Q: What surface of the target does the binder cover?

A: The target is a bacterial integron gene cassette protein, and the binder, a nanobody, covers a patch of strands bordered by charged loops and a helical stretch. The structures and binding effects here are all computed, not measured, and may be mistaken.

Q: The target sequence is: MRVILRNPHADDGRDFQYSLTVGREYEVLGLCIDSFRLLNDKDEPILYDTCCFEVSDAAEPEFWVSHDSEEGERYAHPAEWSRPGYFEDWHDGVPAVVACFWRDLERLYPWTAAERRTRRCT

The starting nanobody, numbered sequentially rather than by an antibody scheme, is: QVQLVQSGGGLVQAGGSLRLSCAASVRNFRIYVMGWYRQAPGKQRELVADIDHQGNTDYADSGKGRFTISRDNAKNTVYLQMNRLKPEDTAVYYCHARHVSSAKIVAWGQGTQVTVSS

Here is the predicted structure of the unmutated complex.
């Protein structure tokens, strides 16, 4: 699944231009309610409001584990990332979690991994 | 369930300084990114500064080099030191909190008026 940032301004006045680039395509790493988890321009796995994006490729990875709440709110991520507190541990720099995340990204999202290697070389 | 209470602000002459404070009522302050927005009359809210749980900072160009964001995790408090204030810095300043893994703001402070006279 891929999305393009069209409007970097959320309704509450946030501006995403410091962590994302307008017109740039991002691979969706997972879904959480009304948000996309993206690898931002600082190489951080962050949730962003879906309203700011245009969906350029709606095809969802078969390796996502999906769950719908009774209210119809959807959650879909790789099984490896689905435990509570996984991304909090990532942001805390827990070594095993950080290492696992990058290994899983390379395996599950090869387009993003290749794009970020190219970015670092230019 | 995040509650943010602001203090500081007021009237200051151009070239002066102010320090804003924002105290958070939370169990685990360390998992939040704290920051400041401002809103001038007739304008949209704009980012001023963010500080993450590890102390890494981001500043908007309008205050870069003049404003310093800091946090005290023992007091669950974030600060904005504003130096060399200009009349265009006149606005209501809002602190905010978001989870470290999300760009979604989950709480706003009540707002603090800053007025810079020429």
């Amino acid at each position: 699944m891929r999305v393009i940032l069209r409007n970097p301004h959320a309704d509450d006045g946030r501006d995403f231009q410091y962590s994302l680039t307008v017109g740039r395509e991002y691979e969706v790493l997972g879904l959480c309610i009304d948000s996309f988890r993206l690898l931002n321009d600082k190489d951080e796995p962050i949730l962003y409001d879906t309203c700011c994006f245009e969906v350029s490729d709606a095809a969802e990875p078969e390796f996502w584990v999906s769950h719908d709440s009774e209210e119809g709110e959807r959650y879909a991520h790789p099984a490896e990332w689905s435990r509570p507190g996984y991304f909090e541990d990532w942001h805390d720099g827990v070594p095993a979690v950080v290492a696992c995340f990058w290994r899983d990204l390379e395996r599950l999202y090869p387009w993003t991994a290749a794009e970020r290697r190219t970015r670092r070389c230019t | 369930q995040v509650q943010l209470v602001q203090s500081g602000g007021g009237l200051v002459q151009a070239g002066g300084s102010l320090r804003l404070s924002c105290a958070a009522s939370v169990r685990n302050f360390r998992i939040y990114v704290m920051g400041w927005y401002r809103q001038a009359p007739g304008k949209q809210r704009e980012l001023v500064a963010d500080i993450d749980h590890q102390g890494n900072t981001d500043y908007a160009d309008s205050g870069k080099g003049r404003f310093t964001i800091s946090r005290d995790n023992a007091k669950n408090t974030v600060y904005l030191q504003m130096n060399r204030l200009k009349p265009e810095d006149t606005a209501v300043y809002y602190c905010h909190a978001r989870h470290v893994s999300s760009a979604k703001i989950v709480a706003w402070g009540q707002g603090t008026q800053v007025t810079v006279s020429s």

How do they meet?

A: The binder's CDR3 pairs its backbone with target strand residue L47 and reaches target R14, D34, E88 and H91. CDR2 meets target K42 and H91, while the framework rests against target D12, R14 and Y18.

Q: What does the mutant R30G/V100T/K104F/I105F do?

A: It ranks far worse than the start, with no reliable pose. Phenylalanine cannot replace K104's salt bridge to target D34, a plausible cost. But V100 and I105, which lie against target H91 and R14, change too, as does R30 in CDR1, so the cause is unresolved.

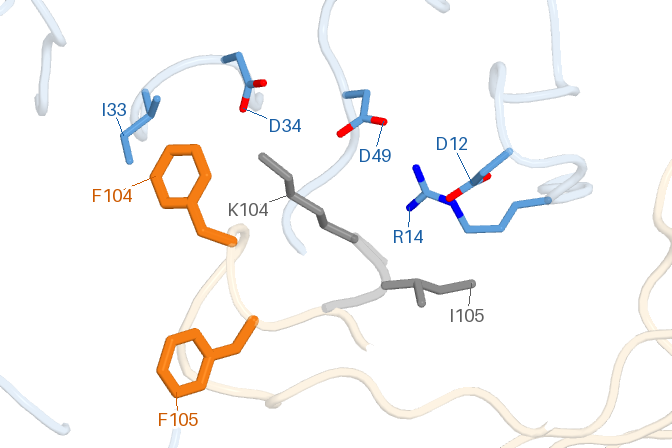
K104F/I105F is laid onto the earlier pose near target R14 and D34, with old side chains gray, new ones orange and target residues blue. Here and below, any dashes link polar atoms that lie close in one sampled model; the text counts only contacts that most of the models share.

Q: And S101D/A103P?

A: This mutant is much less likely to bind, by the model, and its placement is uncertain. Both original CDR3 residues form backbone hydrogen bonds with target L47. Proline lacks an amide hydrogen, so it may break that pairing.

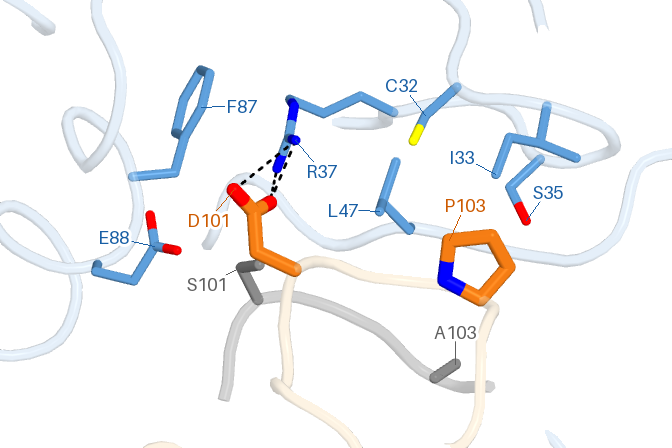
S101D/A103P is shown with target R37, L47 and F87.

Q: What about Y59F/A103L?

A: It ranks worse and yields no dependable pose. Y59, in CDR2, only grazes target Y18, whereas A103 nestles against target F16 and Y48. A branched, greasy leucine may fit poorly there.

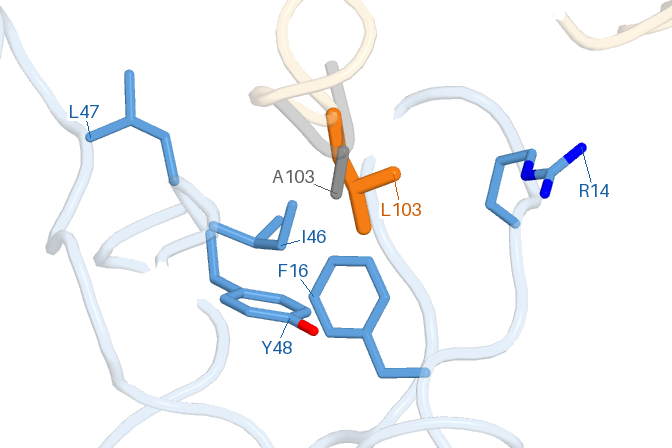
A103L is shown with target R14, F16 and Y48.

Q: How does D58S/I105T fare?

A: It ranks better and becomes the current lead. The pose shifts, and where I105 simply lay against target R14, T105 hydrogen-bonds to both R14 and target D12. S58 gives up the salt bridge to target K42, so the likelier benefit is threonine's hydroxyl suiting this charged loop, though neither substitution appears alone.

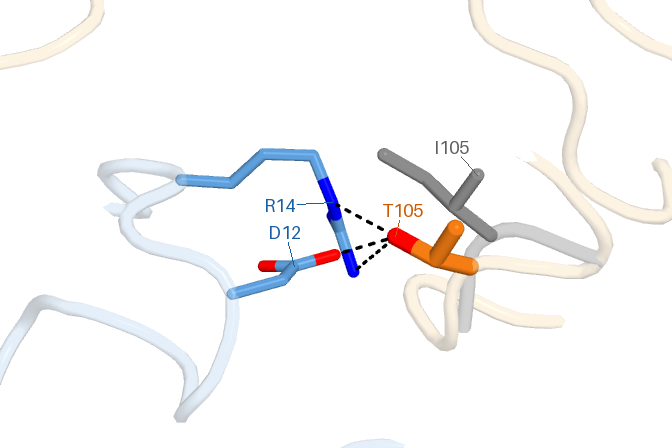
I105T is shown with target D12 and R14.

Q: What follows from adding S101D/S102M?

A: The pair is predicted to weaken binding. D101 keeps the backbone pairing and gains a salt bridge to target R37 and a hydrogen bond to target H91, while M102 rests on target L47 as serine did. However, the pose moves and binder K104 loses its bridge to target D34, which may outweigh those gains.

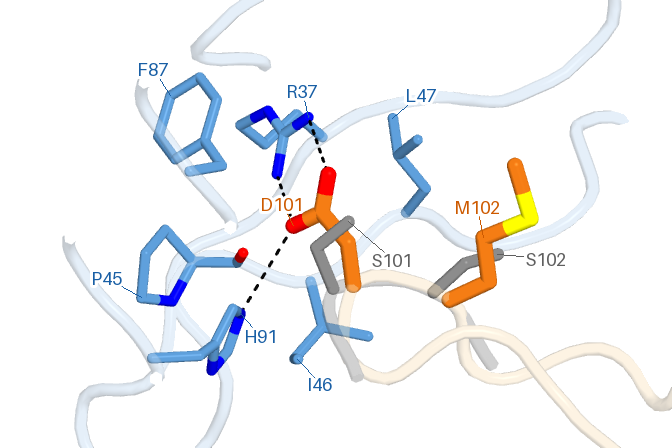
S101D/S102M is shown with target R37, L47 and H91.

Q: And R30Y/S102G?

A: The mutant ranks far below the current lead, without a trustworthy pose. In the lead, R30 forms a salt bridge with target D92, which tyrosine cannot do. Glycine also removes the side chain touching target L47 and may loosen CDR3.

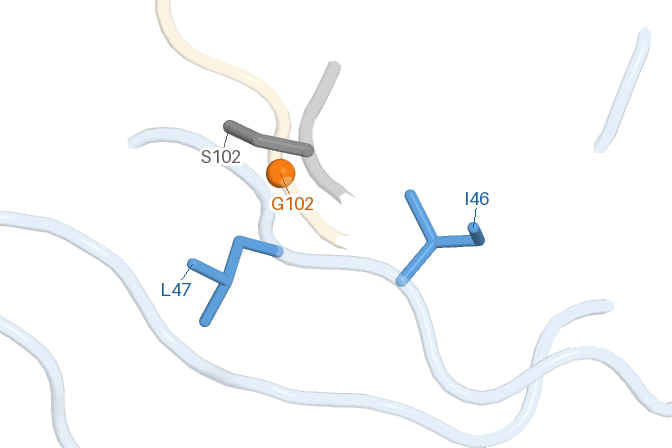
S102G is shown with target I46 and L47.

Q: What does S101D/S102D/A103L/T105Y do?

A: It is predicted to destabilize the complex severely, and no clear pose emerges. It rewrites the segment running along target L47 and replaces the threonine bonded to target D12 and R14. Adjacent aspartates and added bulk could each contribute.

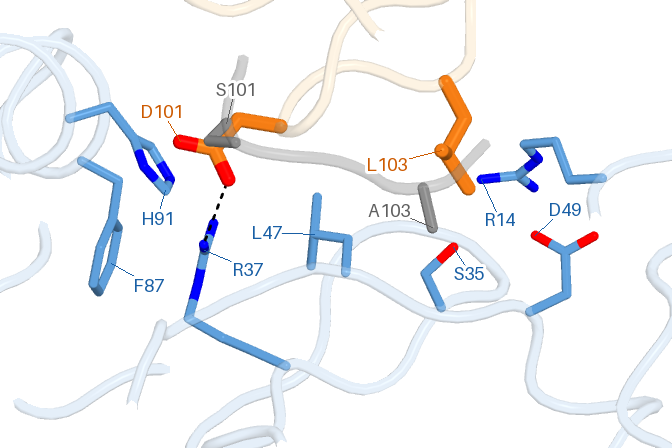
S101D and A103L are shown with target R14, R37 and L47.

Q: How about V100K/T105R?

A: By the model, it is less likely to bind. K100 stays against target H91 and adds salt bridges to target E88 and D92, but R105 merely brushes target R14, losing threonine's hydrogen bonds. Arginine beside arginine may be unfavorable, and other new contacts in the shifted pose apparently do not compensate.

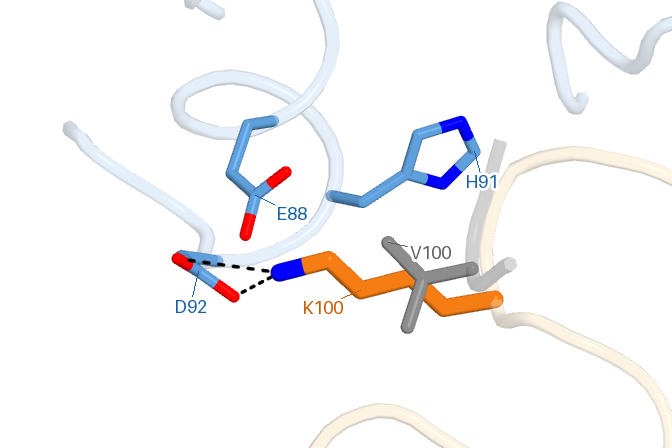
V100K is shown with target E88, H91 and D92.

Q: And V100F/S101Y?

A: It ranks worse. Both rings lie against target E88, F100 still touches target H91, and the backbone pairing survives. The pose shifts and binder H99 comes away from E88, so crowding is possible, but the contacts give no clear explanation.

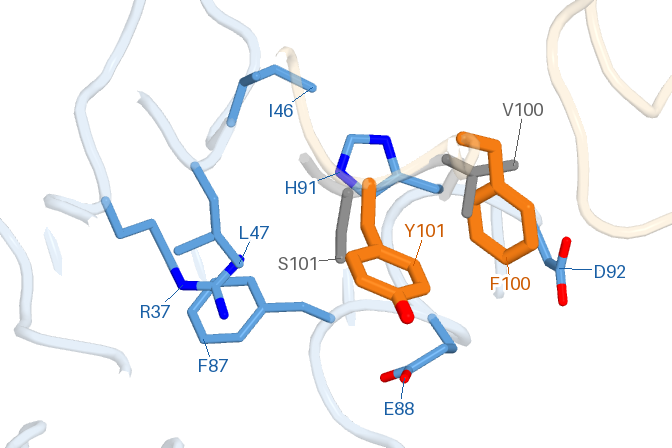
V100F/S101Y is shown with target L47, E88 and H91.

Q: What happens with S101T/A103D?

A: This mutant is predicted to strengthen binding and takes over as the current lead. Both residues keep their backbone bonds to target L47. T101, one methyl larger than serine, now fits against target F87, E88 and H91. D103 loses contact with target F16 but forms a salt bridge with target R14. As the pose adjusts, framework R45 pairs its backbone with target D15. Either substitution, or both, may supply the gain.

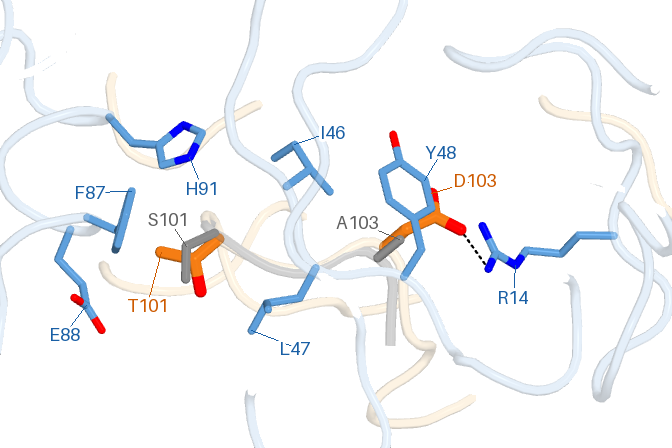
S101T/A103D is shown with target R14, L47, F87 and H91.

Q: What about Q54R/D103L?

A: A large drop in binding is predicted. L103 loses the salt bridge and backbone bonds, barely reaching target R14, and R54 gives up glutamine's hydrogen bond to the backbone of target D92. Several framework contacts vanish in the altered pose, and binder K104 sits near the like-charged R14. Leucine again seems ill-suited to position 103.

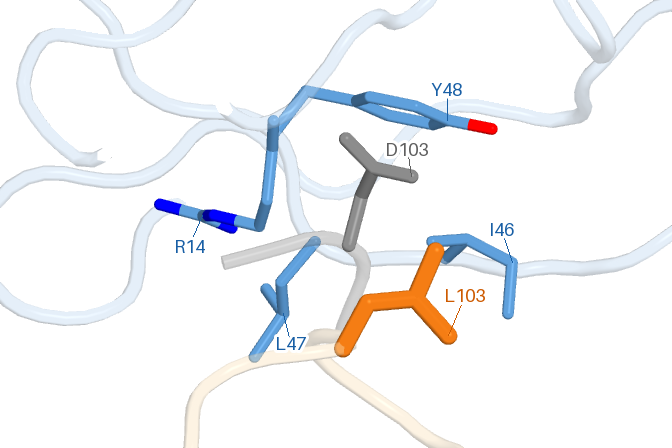
D103L is shown with target R14, L47 and Y48.

Q: And H53R/S102M?

A: It ranks far worse, and its position on the target is uncertain. H53 hydrogen-bonds to target H91 and D92, and S102 touches target L47. Longer side chains may be hard to accommodate, but the old contacts cannot show which substitution matters.

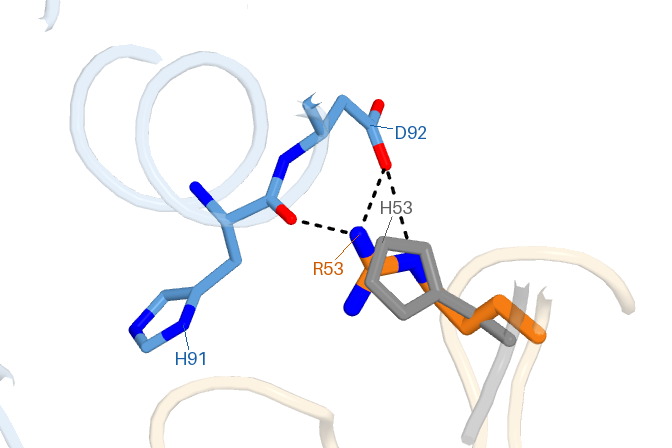
H53R is shown with target H91 and D92.

Q: How does H99Y/T101Y compare?

A: The complex is predicted to be less stable. Y99 loses histidine's contact with target E88. Y101 keeps the backbone pairing and touches E88, but leaves target F87 and H91, while binder R45 parts from target D15. Threonine's compact shape probably fits better.

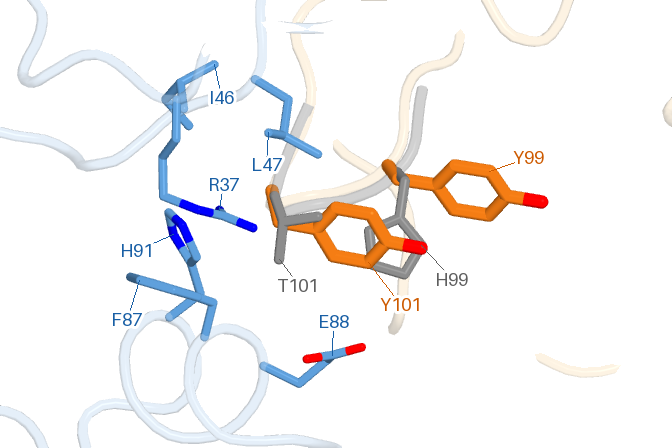
H99Y/T101Y is shown with target F87, E88 and H91.

Q: What does H53Y/Q54N/S58D/K104R do?

A: It is more likely to bind, by the model, and becomes the current lead. R104 bridges to target D49 as well as D34, plausibly because arginine spreads its charge over a broader group than lysine. D58 restores the salt bridge to target K42. Y53 and N54 largely withdraw from target H91 and D92, but binder V100 gains a backbone hydrogen bond to H91 and binder R30 bridges to D92. The credit cannot be divided among the substitutions.

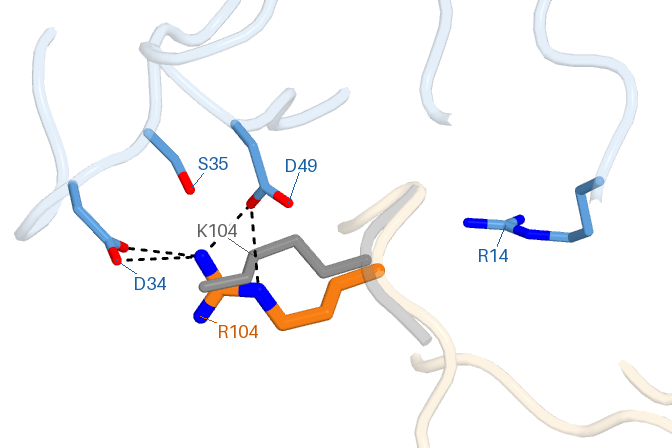
K104R is shown with target D34 and D49.

Q: And R98M/T101L?

A: This one ranks far worse, with no credible pose. R98 only skims target I46, whereas T101 sits against target F87, E88 and H91. Leucine may be too bulky there, although losing the arginine could also alter CDR3's shape.

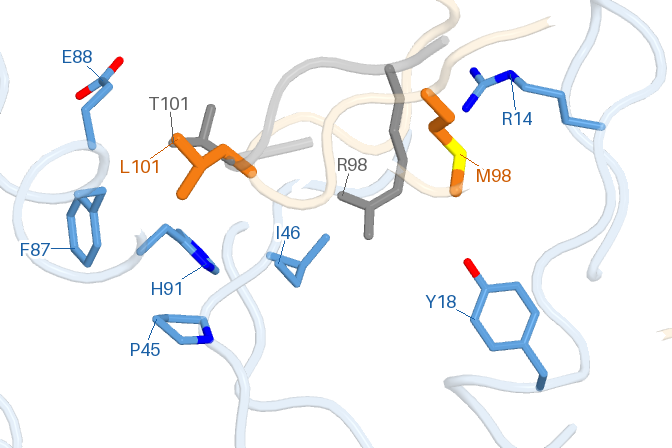
R98M/T101L is shown with target I46, F87 and H91.

Q: What about D58N/V100F/D103R/R104Y?

A: It is predicted to weaken binding greatly and finds no settled pose. It removes the charges that pair with target K42, R14, D34 and D49, and enlarges the residue against target H91. R103 would also bring a positive charge toward R14, probably adding repulsion.

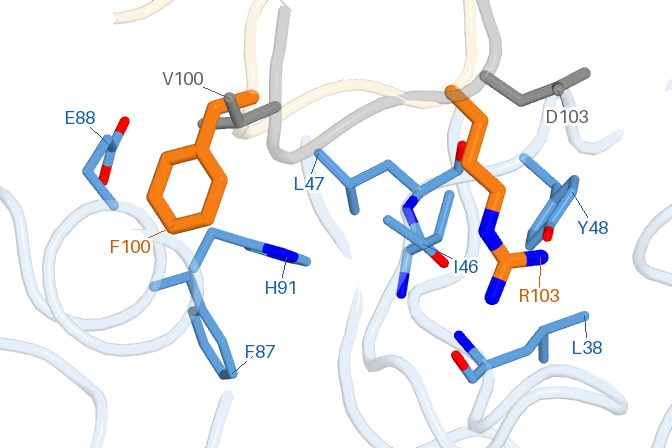
D103R/V100F is laid onto the earlier pose with target L47, Y48 and H91.

Q: Which design is best overall?

A: The current lead, which ranks far better than the start and has a confidently predicted interface. It carries H53Y/Q54N/S101T/A103D/K104R/I105T, with position 58 back to aspartate.

Its sequence is: QVQLVQSGGGLVQAGGSLRLSCAASVRNFRIYVMGWYRQAPGKQRELVADIDYNGNTDYADSGKGRFTISRDNAKNTVYLQMNRLKPEDTAVYYCHARHVTSDRTVAWGQGTQVTVSS

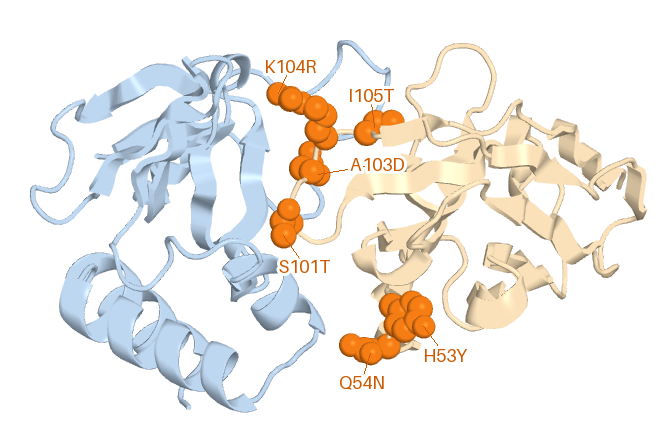
The final complex shows the target in pale blue, the binder in pale orange and side chains that differ from the start as orange spheres.

Q: What does this target want from a binder?

A: The predictions favor a CDR3 whose backbone pairs with target L47 at positions 101 and 103, with side chains matched to their neighbors. That means valine at 100 against target H91, a compact threonine at 101 by target F87, aspartate at 103 for target R14, arginine at 104 for target D34 and D49, and threonine at 105 for target D12. Around this core, binder R30 and D58 pair with target D92 and K42, while framework Y37, R45, L47 and W108 cover the loop residues from target G13 to Y18.

The predictions disfavor proline, leucine or arginine at 103, bulky residues or aspartate at 101, replacing S102, aromatics at 104 and large side chains at 100 or 105. These preferences are inferred from combined substitutions, and a new salt bridge does not guarantee a better rank when existing contacts are lost.